Side-chain requirements for a nanobody against a bacterial toxin-antitoxin repressor

A helical tyrosine, with an aromatic ring for packing and a hydroxyl for hydrogen bonding, is the most distinctive residue of the site examined here. It belongs to the target, a bacterial cytotoxic translational repressor of a toxin-antitoxin stability system, and the binder is a nanobody of 118 residues. However reasonable they appear, all the structures and binding effects described below are computed, and none has been measured.

The target sequence is: MPAKVPPFKLQFETIFLESYSRLKPTEQKVIDKAVRRLTTNPRHPSLAIHKAKNAEGKYAEGGNDVFIAYASKSLRVTFEYGPKPGMIAFRNCGYHETCERKI

The starting nanobody sequence is: QVQLVETGGGLVQAGGSLRLSCATSGFTFDRYPMGWYRQAPGKERELVASIFSSGGTLYADSVKGRFTISRDNAKNTISLEMNSLKPDDTAVYYCNILGSRRLYGDNWGQGTQVTVSS

Numbering runs sequentially along each chain and follows no antibody scheme. In the starting model, the nanobody's CDR1 lies against the target between Leu17 and Gln28, a stretch that includes the tyrosine, Tyr20. CDR2 meets Tyr20 and the helical surface from Lys29 to Arg36, while CDR3 reaches Phe12 and Leu17. In the framework, Glu44 forms a salt bridge with target Lys84, and Asp61 rests against target Pro7. Each mutant is made from, and compared with, the best design so far, called the parent.

S53G is flagged as a possible loss of predicted affinity. In the parent, Ser53 of CDR2 sits against target Tyr20, whereas the mutant cannot be placed on the target with confidence. Glycine removes the side chain and loosens the backbone, and either effect could account for the loss. The starting design remains the parent.

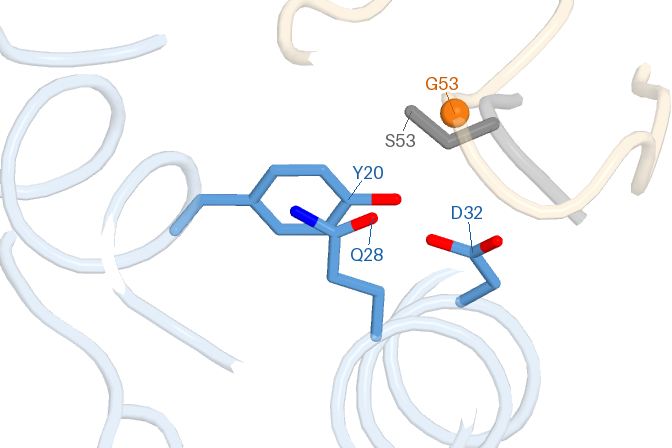
S53G is shown with target Tyr20, Gln28 and Asp32, with the old side chain in gray, the new residue in orange and the target's residues in blue. Here and below, any dashes link polar atoms that lie close in one sampled model; the description keeps to bonds found in a majority of the models.

With R31H+Y32E, binding is expected to fall far below that of the parent. Arg31 of CDR1 originally hydrogen bonds to the backbone of target Ser21 and Leu23, and its own backbone bonds to Gln28. Its neighbour Tyr32 covers target Leu17 and Ser21. The mutant yields no reliable complex. Histidine lacks the reach of arginine, and glutamate would put a charge beside a leucine, so both mutations are plausible causes. Neither is kept.

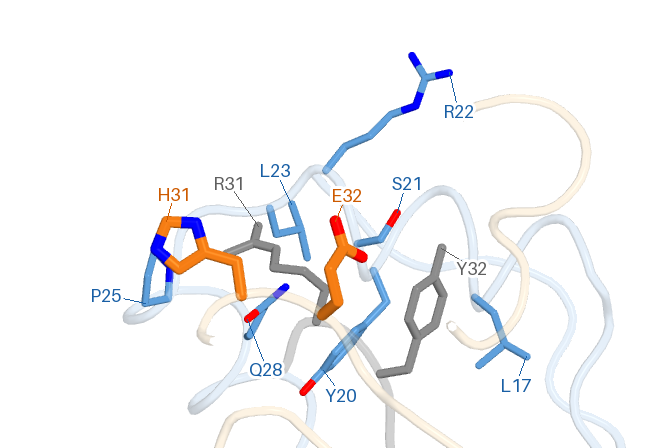
R31H+Y32E is shown with target Leu17, Ser21, Leu23 and Gln28.

The computed binding call for L58Y is essentially no change. Leu58 of CDR2 leans on target Arg36, while the tyrosine instead meets Pro7 and Thr39 and hydrogen bonds to the backbone of Phe8. Elsewhere, binder Phe52 gains contact with target Tyr20 and the backbone of binder Thr57 bonds to Arg36, but binder Ile97 leaves Leu17. The new contacts apparently do no more than replace the old ones, and the parent keeps its leucine.

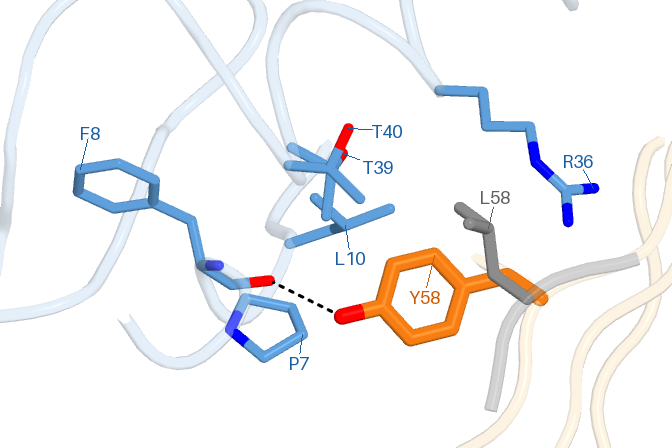
L58Y is shown with target Pro7, Phe8, Arg36 and Thr39.

In this nanobody, R31V+S54N is predicted to reduce binding sharply. Valine cannot make the side-chain hydrogen bonds of Arg31. In CDR2, Ser54 lies against target Lys29 and bonds to Asp32 through both its backbone and its hydroxyl, a close arrangement that the longer asparagine may not reproduce. The mutant's position on the target is uncertain and the two effects cannot be separated, so the pair is set aside.

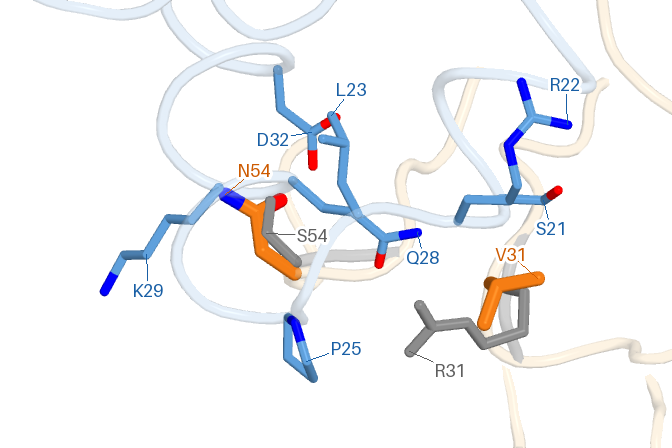
R31V+S54N is laid onto the parent's pose, beside target Ser21, Leu23, Gln28, Lys29 and Asp32.

F52S is flagged for a possible large loss in modelled affinity. The ring of Phe52, in CDR2, lies against target Asp32 and Val35, and with serine in its place no convincing binding mode emerges. Because this mutation stands alone, the loss belongs to position 52, where a small polar side chain probably leaves a nonpolar patch of the helix uncovered. Phe52 stays.

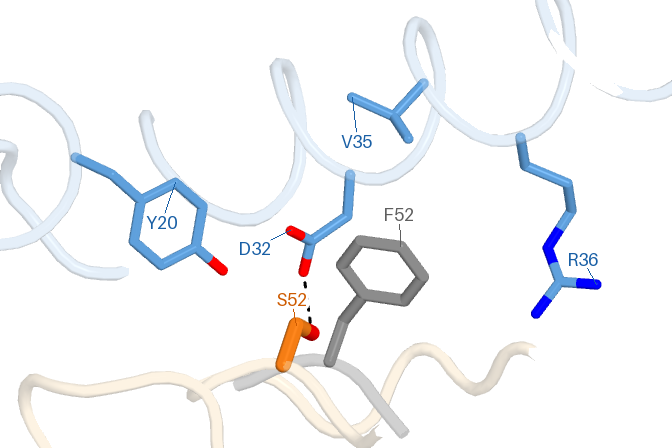
F52S is shown with target Tyr20, Asp32, Val35 and Arg36.

Once Y32F+S53G is introduced, binding is expected to decrease relative to the parent. The original residues touch target Leu17 and Ser21 (binder Tyr32) and Tyr20 (binder Ser53), but the mutant model is too uncertain to show what survives. S53G alone gives a broadly similar predicted loss, so the missing hydroxyl at position 32 need not be responsible. Both mutations are dropped.

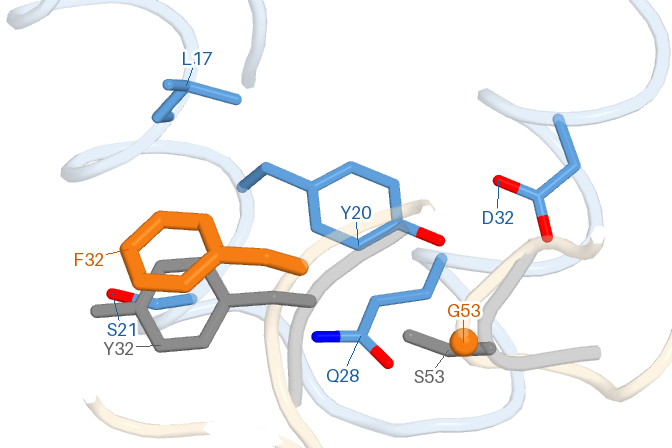
Y32F+S53G is shown with target Leu17, Tyr20 and Ser21.

For G56I, the predicted binding call is a gain. Gly56 of CDR2 only grazes target Arg36, whereas isoleucine settles against Asp32, Lys33 and Arg36. These residues are charged at their tips, but their methylene groups offer a nonpolar surface that a branched hydrocarbon can cover. This added packing seems to outweigh the contacts that binder Tyr32 and Ile97 lose with target Leu17. The G56I mutant becomes the parent.

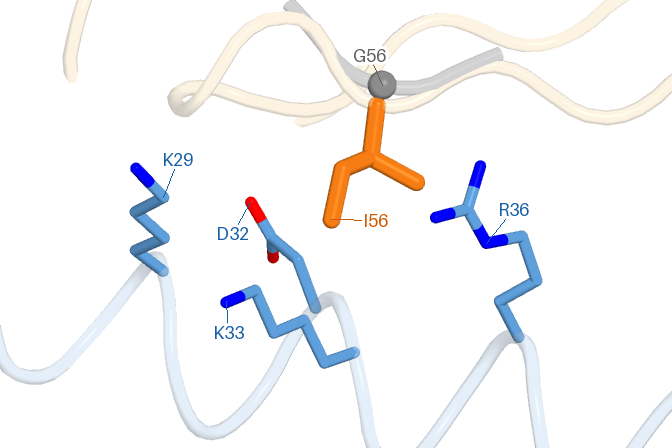
G56I is shown with target Lys29, Asp32, Lys33 and Arg36.

In this background, F52Y+S53K greatly reduces predicted binding. The parent's Phe52 now touches target Phe12 as well as Asp32 and Val35, and its Ser53 adds backbone and side-chain hydrogen bonds to its packing against Tyr20. The mutant has no dependable docked structure. An extra hydroxyl on the ring and a long cationic chain in place of serine could each crowd this region, and neither is carried forward.

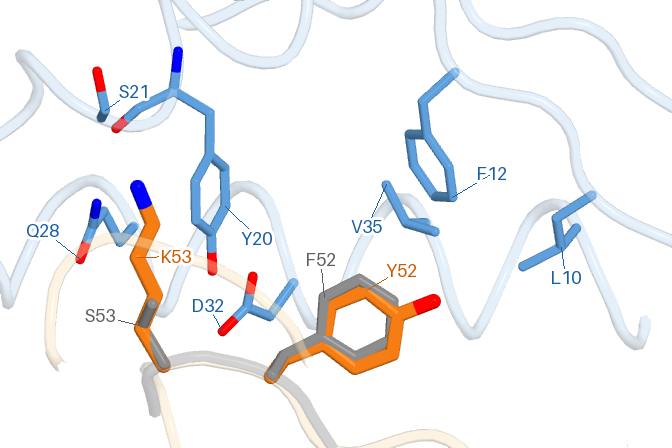
F52Y+S53K is superimposed on the parent's pose, with target Phe12, Tyr20, Asp32 and Val35.

The flag on F52L+S100G is a possible steep drop in computed affinity. Leucine keeps position 52 hydrophobic but lacks the flat ring that spans target Phe12, Asp32 and Val35. In the parent, Ser100 of CDR3 touches target Gln11 and hydrogen bonds to the backbone of Phe12 through both its main chain and its hydroxyl. Glycine would remove that hydroxyl and might loosen the pairing with the target strand. No trustworthy complex is obtained, either mutation could be responsible, and the parent is unchanged.

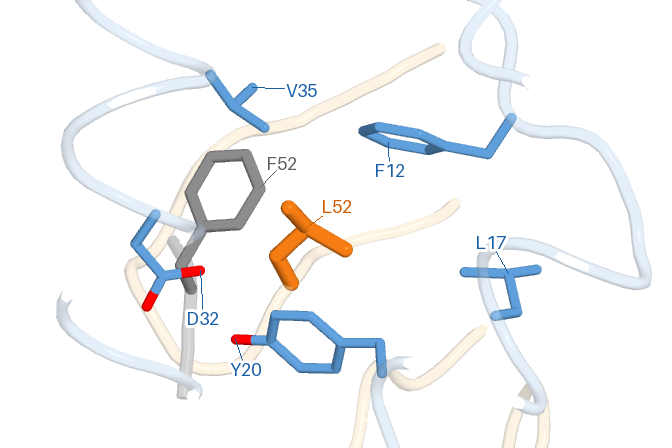
F52L is shown with target Phe12, Tyr20, Asp32 and Val35.

With Y104F, binding is expected to increase over that of the parent. Neither tyrosine nor phenylalanine at this CDR3 position makes a persistent contact with the target, so the contacts do not explain the result. Phe104 joins Ile56 in the new parent.

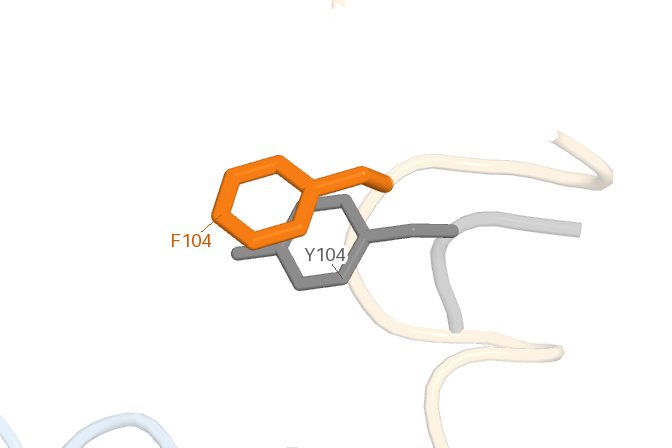
Y104F is shown with no target residue near enough to be drawn.

The modelled binding call for F52H+I56G is a large loss. Histidine puts a smaller, more polar ring where Phe52 meets target Phe12 and Val35, and glycine gives up the packing of Ile56 against Asp32, Lys33 and Arg36. How the mutant would sit on the target is unresolved. Reversing a favourable mutation probably costs something, but the histidine's share is not isolated. The parent keeps both of its residues.

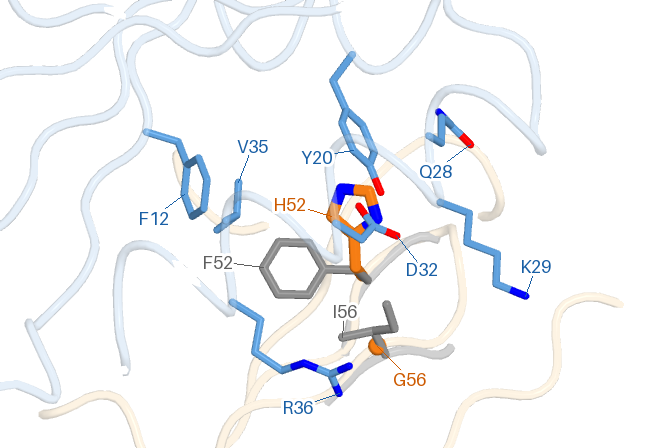
F52H+I56G is laid onto the parent's pose, near target Phe12, Asp32, Val35 and Arg36.

In this nanobody, L98I+L103G is predicted to strengthen binding. Both positions lie in CDR3. Leu98 touches target Phe12, and isoleucine extends that contact to Leu10. Leu103 lies across target Thr14, Leu17 and Glu18, whereas glycine merely brushes Thr14. Elsewhere, binder Pro33, Leu47 and Leu58 gain contacts with target Phe12, Leu10 and Thr39, respectively, while the backbone of binder Arg31 loses its bond to Gln28. The pattern suggests that the nanobody settles closer to the target strand, although neither mutation can be credited alone. Both pass into the new parent.

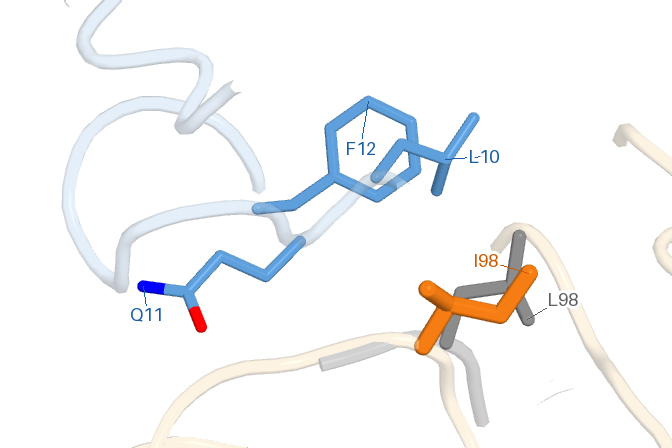
L98I is shown with target Leu10, Gln11 and Phe12.

Y32N is flagged as a possible large loss of predicted affinity. Tyr32 covers target Leu17 and Ser21 in the current parent, but asparagine hardly reaches even Ser21. The effect extends beyond CDR1, as binder Leu47 and Ile98 lose target Leu10 and binder Ser100 loses a hydrogen bond to Glu13. The aromatic ring may therefore help to seat the wider interface, and Tyr32 is retained.

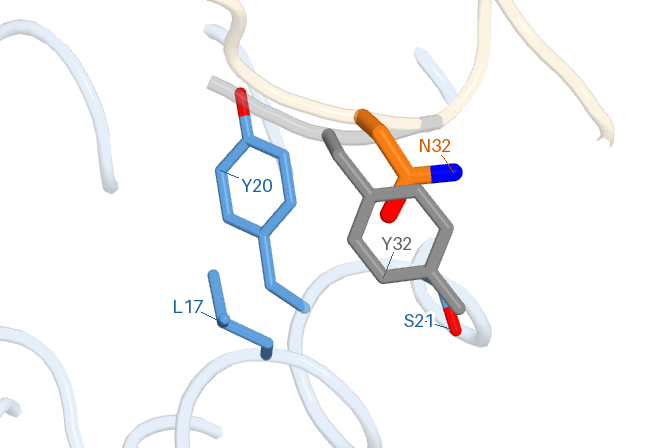
Y32N is shown with target Leu17, Tyr20 and Ser21.

After the reversion F104Y, binding is expected to stay about level with the parent. In this background, which carries Gly103, Phe104 lies against target Thr14 and Leu17, part of the surface once covered by binder Leu103. Tyrosine keeps these contacts and adds Glu18. The shared ring appears to do the work here, and the earlier preference for phenylalanine seems to depend on the surrounding loop. The parent keeps Phe104.

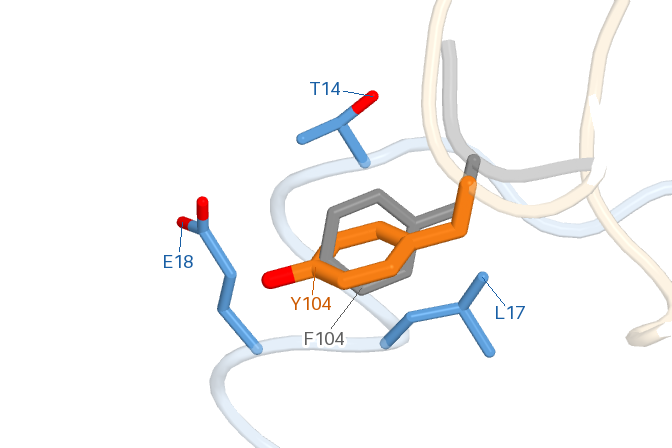
F104Y is shown with target Thr14, Leu17 and Glu18.

For R31V+L58Y, the computed binding call is a heavy loss. The parent's Arg31 bonds to the backbone of target Ser21 and Leu23, rests against Ser21 and also bonds to Gln28, while its Leu58 contacts Arg36 and Thr39. The mutant finds no well-defined position. Since L58Y is roughly neutral in the starting design, suspicion falls on the valine, although the background has since changed. The pair is discarded.

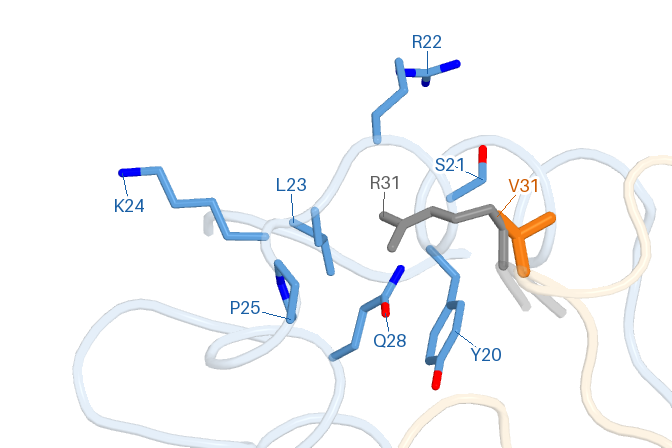
R31V is shown with target Ser21, Leu23 and Gln28.

In the same parent, R31Y is predicted to weaken binding severely. The arginine's hydrogen bonds to target Ser21, Leu23 and Gln28 give way to a model too uncertain to interpret. This single mutation suggests that bulk and a polar tip are insufficient, probably because a rigid phenol cannot imitate a flexible chain ending in several hydrogen bond donors. Arg31 is retained.

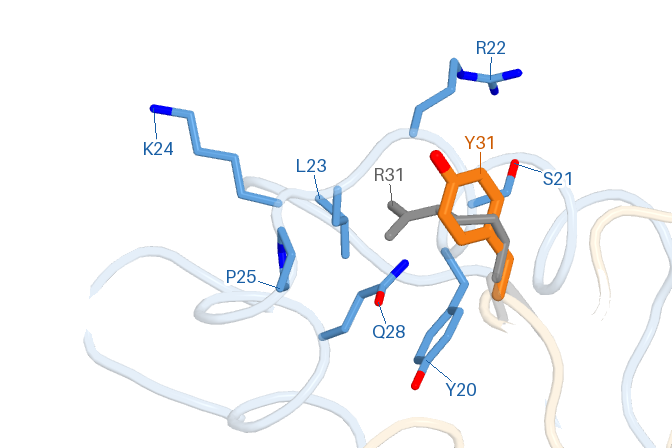
R31Y is shown with target Ser21, Leu23, Pro25 and Gln28.

The best design overall carries G56I+L98I+L103G+Y104F. It is predicted to bind far better than the starting nanobody, and its interface is modelled with confidence.

Its sequence is: QVQLVETGGGLVQAGGSLRLSCATSGFTFDRYPMGWYRQAPGKERELVASIFSSGITLYADSVKGRFTISRDNAKNTISLEMNSLKPDDTAVYYCNIIGSRRGFGDNWGQGTQVTVSS

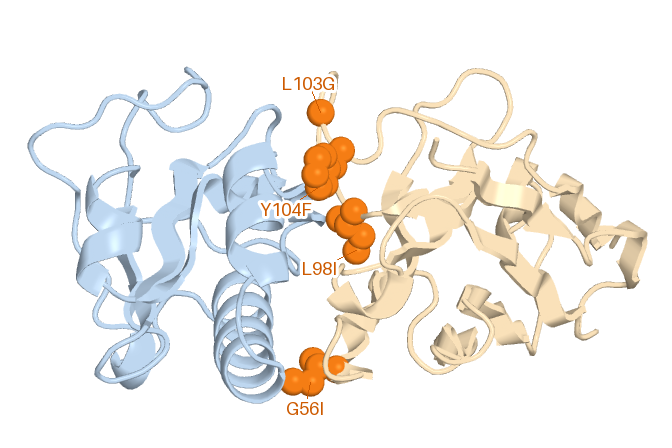
The whole final complex is shown with the target in pale blue, the nanobody in pale orange and the side chains that differ from the start as orange spheres.

Against this target, the predictions favour a binder that combines precise hydrogen bonds with aromatic and aliphatic packing. In CDR1, they favour arginine at position 31, to reach the target backbone at Ser21 and Leu23, and an aromatic ring at 32, over Leu17 and Ser21. In CDR2, they favour phenylalanine at 52 against target Phe12, Asp32 and Val35, serine at 53 beside Tyr20, and a branched hydrophobic residue such as isoleucine at 56, along the stems of Asp32, Lys33 and Arg36. Binder Ser54 and Ser100 supply hydrogen bonds that seem worth preserving, although neither is tested alone. In CDR3, Ile98 and Gly103 are favoured as a pair, after which either phenylalanine or tyrosine serves at 104. Position 58 accepts leucine or tyrosine, at least in the starting background.

The predictions argue against replacing Arg31 or Phe52, putting a small polar residue at 32, or reducing Ser53 to glycine. They also give little reward for extra contacts as such, since those made by tyrosine at 58 or 104 leave expected binding about where it was.